Target, an immunoglobulin I-set domain-containing protein from Rotaria magnacalcarata: MASDEDRIPKFVNIDEQYGSNRADSILFGFEQELKSVTVREGDSARLEAKIRLLSTSSNIQIDRSLLHVEWRLNDTHITSDHNPRYRFNSISEENLYWMDIRLCEQQDEGVYTIYISYDHDRFHDESSAYLFVDSELKKN

Starting nanobody: QVQLVETGGGLVQPGGSLRLSCTASGFTFSSDYVTWYRQAPGKQRELVAVISADGSRTNYTDSVRGRFTISRDNTKNMVYLQMNSLKPEDTAVYYCNVISKNSWGQGTQVTVSS

Predicted complex (target, then binder):
Amino acid sequence: MASDEDRIPKFVNIDEQYGSNRADSILFGFEQELKSVTVREGDSARLEAKIRLLSTSSNIQIDRSLLHVEWRLNDTHITSDHNPRYRFNSISEENLYWMDIRLCEQQDEGVYTIYISYDHDRFHDESSAYLFVDSELKKN
Amino acid sequence: QVQLVETGGGLVQPGGSLRLSCTASGFTFSSDYVTWYRQAPGKQRELVAVISADGSRTNYTDSVRGRFTISRDNTKNMVYLQMNSLKPEDTAVYYCNVISKNSWGQGTQVTVSS
């Protein structure tokens, strides 16, 4: 991943507007956004995202302790403490983040959002997807 | 870039109807889920309706269920919101959104007033 340091920052690097090779050059956002899915009631669902957090300058090291990831359902922060059917996972080295909803119920249907922020919300982005939970037919 | 255009808003009497339309400029949205949101002055934006990519699944917020119908015509790259039995509480700016694009247009104003 150090070999990616020559990548050009996309949308959060204000310093390129002023024409300098700034130490603040960071590429932040989503490499893979959430995708909407339909599942049958009783099935499990997975919502998955891959983030992009890279320095384009040899003078800037990424400090992953400054990265925060929050999941929301209909704009409400969700955690596994409030619903035992939620599982939140990551593989930090791959910038991969996902949640599983086990044994989906009708009330699980809604808009799911992954909110990401870096460096005290200096850089932030979000991705959203809809989960349909289909209760009309369960295959036997 | 994705550009979404909402049309069909206006001023109507309580009990009246409006049909909102949403189209995308420069791409087709037949492969994606579409939502309608609304935002009244001083309130948070709220989800109103959602439709799946092929139109086979829809859902609605409780306050509009039975009165509003979301539909799509993928051959015309259009999504619609038919609003019947309108109430003053439905007064808001209405936005369509392709969930994966996180882009918002100017919306279309709906005003329900006697």

The site comprised target strand residues T38, V111, E126 to Y130, F132 and D134, and loop residues E33 to S36 and E109. The starting nanobody met it through Y33 in CDR1, V50, R57 and N59 in CDR2, and I99 in CDR3. Numbering is sequential along each chain, not by an antibody scheme. All structures and effects on binding were computed, not measured. Each round altered nanobody residues in the parent sequence, the best design up to that point.

Round 1 combined Y33F and S52N. Y33 had packed against target S36, Y130 and F132 and hydrogen-bonded to T38, while S52 only grazed F132. The pair was predicted to be helpful and was carried forward. F33 lay against target S36, V37 and F132, N52 packed on F132, and nanobody I99 gained target V111. Fuller packing may have offset the lost hydrogen bond, although neither change was tested alone.

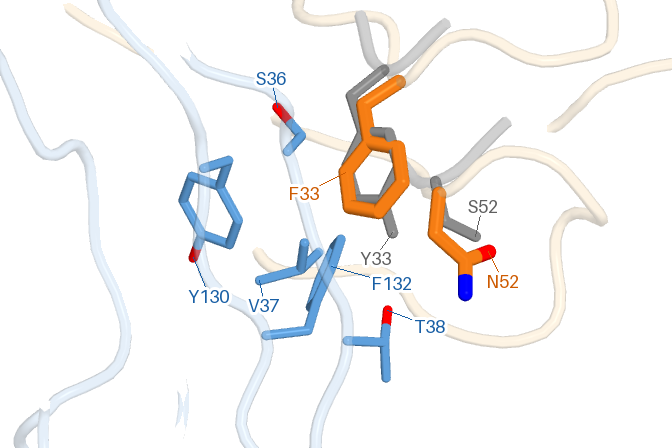
Y33F and S52N near target S36, V37, T38 and F132, with old side chains gray, new ones orange and target residues blue. Only one of the repeated predictions is pictured each time, with dashes for its possible hydrogen bonds; the text follows the consensus of the predictions, so the two can differ.

Round 2 made R57K and I99L. R57 had formed salt bridges with target E109 and D134, touched F132 and hydrogen-bonded to the V133 backbone; I99 had packed on target V111, S128 and A129. This design outperformed the parent sequence in silico and replaced it. K57 retained F132 and the D134 salt bridge, L99 kept the partners of isoleucine, and nanobody W104 reached target A2. Arginine's extra polar contacts thus appeared dispensable, but the gain could not be assigned to either change.

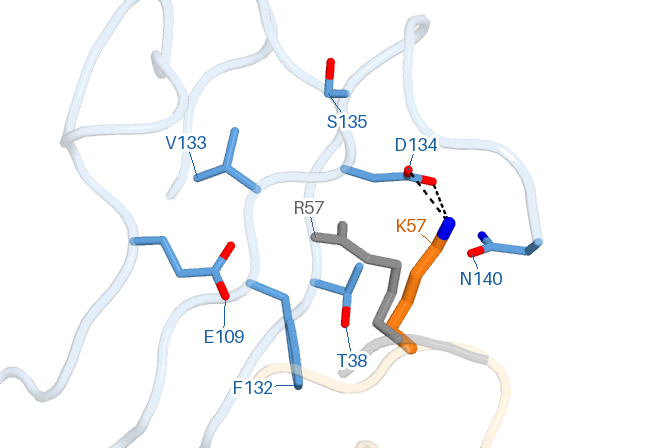
R57K near target E109, F132, V133 and D134.

Round 3 introduced S31D at a CDR1 position without steady target contact. The change was predicted to be harmless but no improvement, and was not kept. The pose shifted and nanobody W104 left target A2, while D31 found no steady partner, consistent with a position outside the interface.

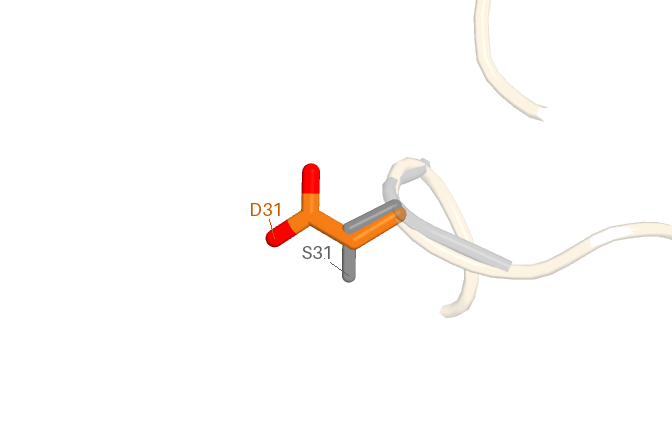
S31D, with the old binder laid onto the new pose and no target residue close enough to draw.

Round 4 tested K57I, replacing the lysine that packed on target F132 and D134 and paired with the charge of D134. It was predicted to be severely damaging and was discarded. I57 touched only F132, the pose moved, and the contact with target A2 was lost. Since arginine and lysine both formed the salt bridge, a long, positively charged side chain probably mattered here.

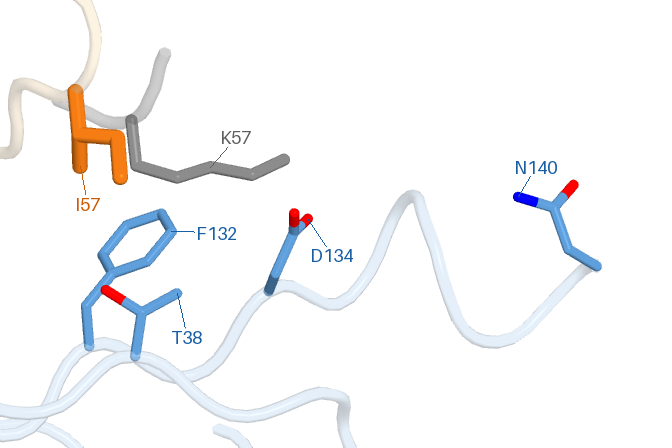
K57I near target T38, F132 and D134.

In round 5, V50I enlarged a CDR2 residue that rested on target Y130 and F132. The variant ranked lower, and valine stayed. I50 touched the same rings, but in a shifted pose without the target A2 contact. The aromatic surface may have left little room for an extra carbon.

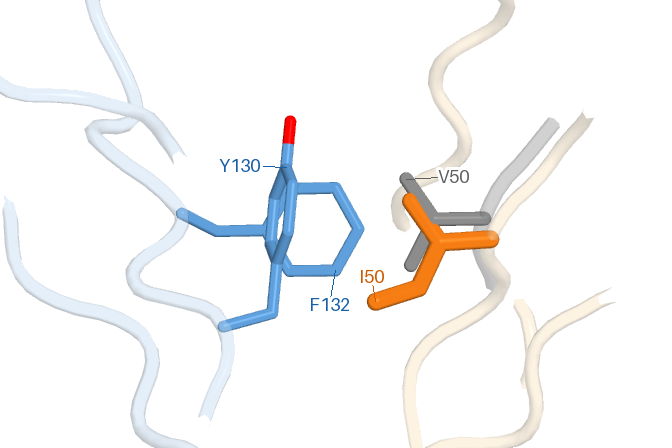
V50I against target Y130 and F132.

Round 6 made V34M in CDR1, where the valine had no steady contact with the target. The change was computed to be favorable and entered the parent sequence. M34 made no steady contact either, but the pose shifted, the backbone of nanobody S100 gained a hydrogen bond to target S127, and the A2 contact disappeared. This position usually points into a nanobody's core, so methionine may have acted indirectly by adjusting the loops.

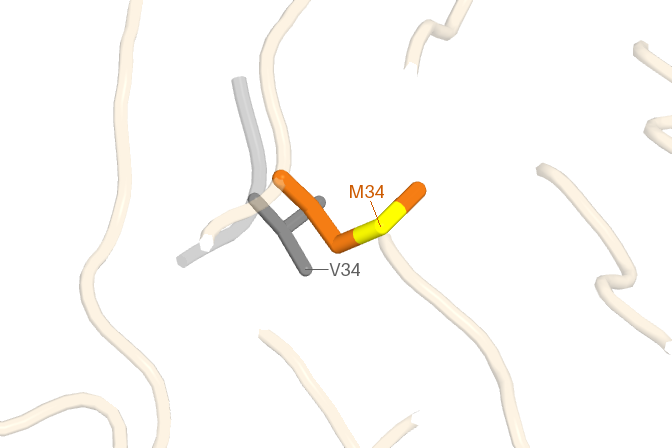
V34M, with no target residue close enough to draw.

Round 7 applied F33A, removing the ring that lay against target S36, V37 and F132. The design ranked higher and became the parent sequence. A33 only brushed S36; nanobody N59 gained packing on target Y130, and L99 lost target V111. The contacts did not readily explain the gain, though a smaller residue may have let its neighbors settle better.

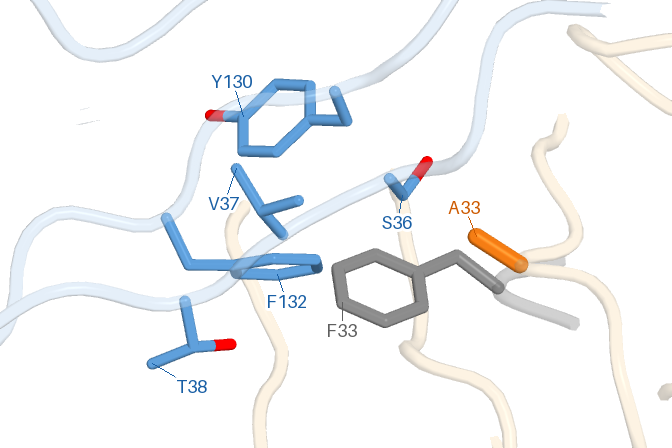
F33A near target S36, V37, T38 and F132.

Round 8 returned to S31D, with S31 now at the edge of target K35. It was predicted to be tolerated, without benefit, and serine was retained. D31 also only skimmed K35, and the absence of a salt bridge may explain why the opposite charge added nothing.

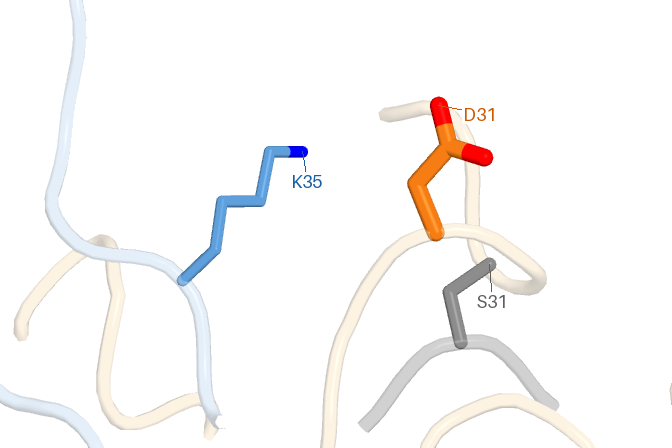
S31D near target K35.

Round 9 introduced S100I in CDR3. The S100 backbone had hydrogen-bonded to target S127 and to the backbone of S128, as in the pairing of adjacent strands. The variant underperformed badly in silico and was dropped. In a shifted pose, I100 packed on target E33 and lacked those bonds. Nanobody K101 lost its salt bridge to target E33, and N102 left target E126. The larger side chain probably pushed CDR3 off the strand.

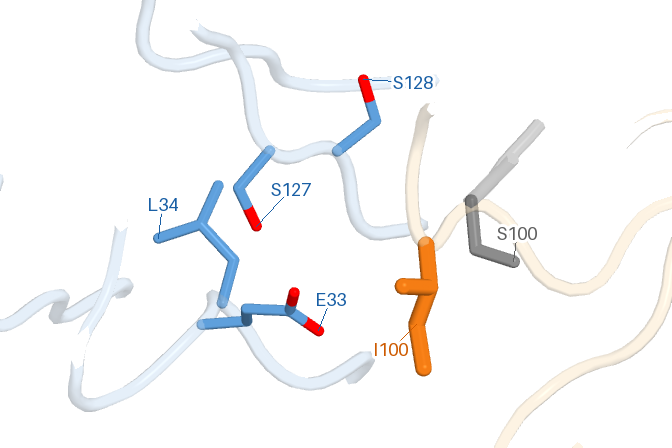
S100I near target E33, L34, S127 and S128.

Round 10 paired N52M with L99H. N52 had packed on target F132, while L99 covered target S128, A129 and Y130 and shared a backbone hydrogen bond with S128. The combination was computed to be highly unfavorable and was not adopted. The pose moved, and M52 spread over target S36, V37 and F132 as nanobody V50 lost F132. H99 touched target V111 and S128 without the backbone bond. Either crowding by methionine or the poor fit of a polar ring could have been responsible.

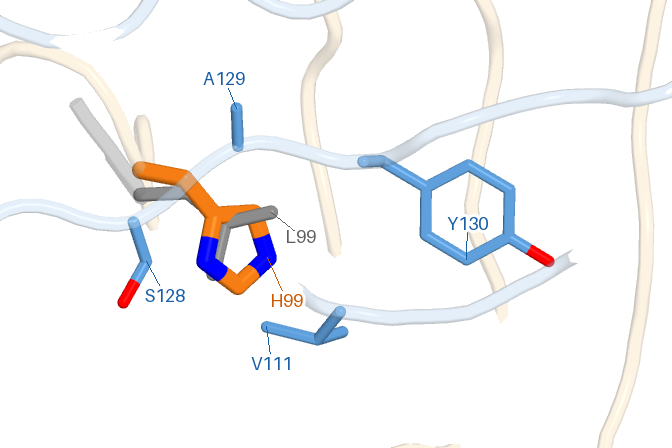
L99H near target V111, S128, A129 and Y130.

Round 11 made I51L and K101P. I51 had only glancing contact with target F132, and K101 formed the salt bridge with target E33. Together the changes were predicted to be very harmful, so neither was kept. L51 remained marginal and P101 scarcely reached E33. The shifted nanobody gained hydrogen bonds to target L34 and S36 but lost those from L99 to target S128 and from S100 to target S127. Proline, uncharged and rigid, plausibly disrupted CDR3, although I51L may have contributed.

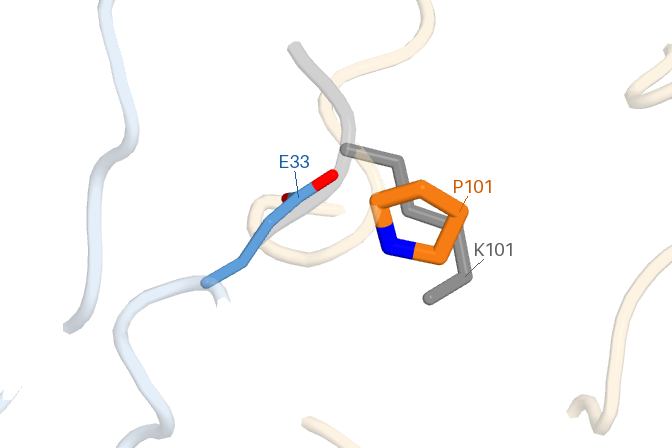
K101P near target E33, with the old binder laid onto the new pose.

In round 12, S100K replaced the serine whose backbone bonded to target S127 and S128. It ranked lower and was set aside. K100 took over the salt bridge to target E33 from K101, while the pose shifted and both positions 99 and 100 lost their backbone bonds. The relocated charge pair apparently did not compensate for the strand pairing.

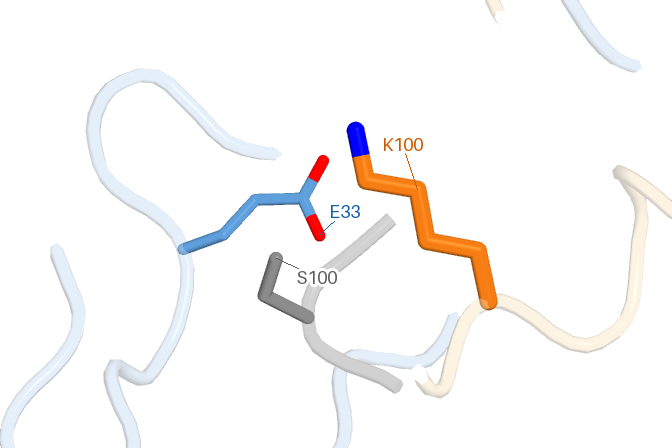
S100K near target E33, with the old binder laid onto the new pose.

Round 13 tried S100Q at the same serine, again alongside target S127 and S128. The change was computed to be unfavorable, leaving the parent sequence as it was. Q100 preserved the backbone bonds, and new contacts formed with target K35 and V111, but nanobody N59 lost its packing on target Y130. Broken hydrogen bonds therefore could not explain every result at position 100; a preference for a small side chain fitted them better.

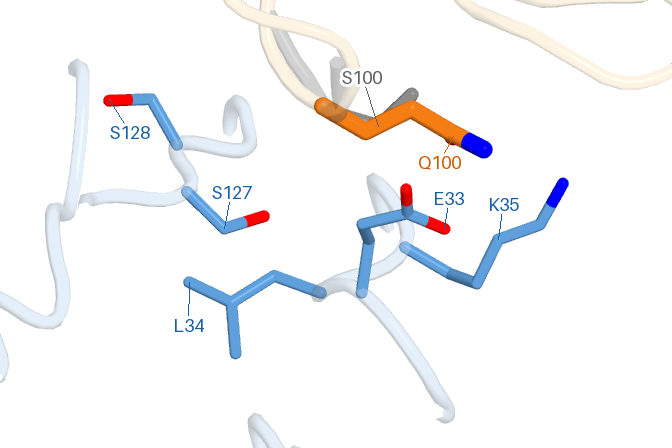
S100Q near target E33, K35, S127 and S128.

Round 14 tested L99Y, exchanging the leucine that packed on target S128, A129 and Y130 and bonded to the S128 backbone. It was predicted to be strongly damaging and was rejected. Y99 touched the same residues, but the pose shifted, positions 99 and 100 lost their backbone bonds, and K101 parted from target E33. New hydrogen bonds to target K35 and T38 did not make up for this. The ring was probably too bulky to let CDR3 lie against the strand.

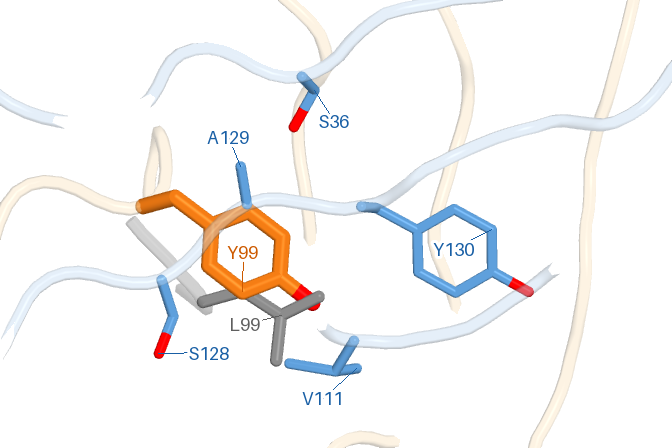
L99Y near target V111, S128, A129 and Y130.

Round 15 combined L99F and K101W, replacing the leucine on target S128 to Y130 and the lysine paired with target E33. The design ranked far lower and was not carried forward. F99 added target V111 to its packing, but W101 had no steady partner, and the shifted CDR3 lost its backbone bonds and its contact with target E126. The pattern resembled L99Y, though the effects of bulk and lost charge could not be separated.

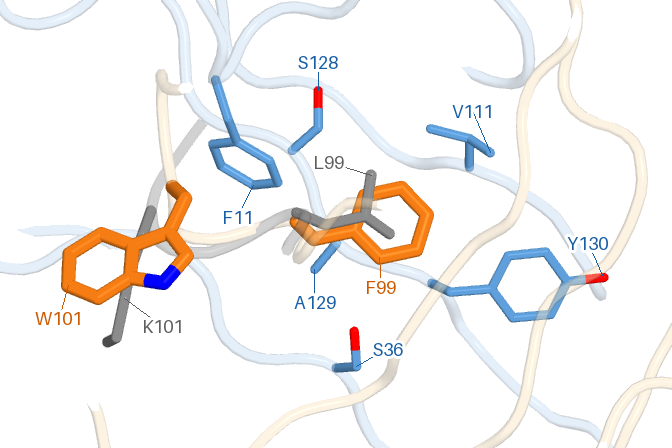
L99F and K101W with target V111, S128, A129 and Y130, the old binder laid onto the new pose.

Round 16 made F27Y and N59L. F27 in CDR1 had no steady target contact, whereas N59 hydrogen-bonded to target E109 and Y130 and packed on Y130. The pair underperformed by a wide margin in silico and was discarded. No reliable binding pose emerged, so new contacts could not be assessed. Leucine cannot make asparagine's side-chain hydrogen bonds, which offered a likely cause, but an effect of F27Y was not excluded.

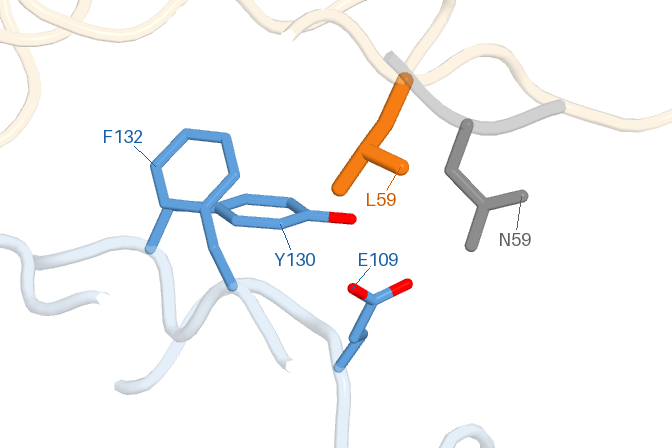
N59L near target E109, Y130 and F132.

The best design overall came from round 7 and carried Y33A, V34M, S52N, R57K and I99L. It ranked far higher than the starting nanobody, and its interface was predicted with confidence.

Final nanobody: QVQLVETGGGLVQPGGSLRLSCTASGFTFSSDAMTWYRQAPGKQRELVAVINADGSKTNYTDSVRGRFTISRDNTKNMVYLQMNSLKPEDTAVYYCNVLSKNSWGQGTQVTVSS

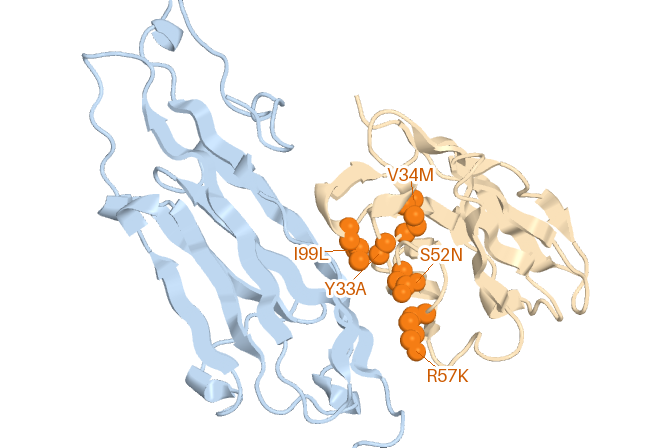
The final complex, with the target pale blue, the binder pale orange and side chains that differ from the start as orange spheres.

The predictions favored a binder that covered target Y130 and F132 with modest side chains: framework L47 on Y130, N52 on F132, and valine rather than isoleucine at position 50 on both. Beside this patch, they favored a positive residue at 57 for target D134 and, less certainly, a hydrogen-bonding residue at 59 for target E109 and Y130. In CDR3, they favored an aliphatic residue at 99 and a small serine at 100, with the backbone bonded to target S127 and S128. K101 paired with target E33 and N102 rested on target E126, although neither was varied alone. In CDR1, alanine at 33 and methionine at 34 were preferred, and aspartate at 31 made no difference. The changes to avoid, by these predictions, were rings at 99, larger residues at 50 or 100, and removal of the charge at 57 or, probably, 101.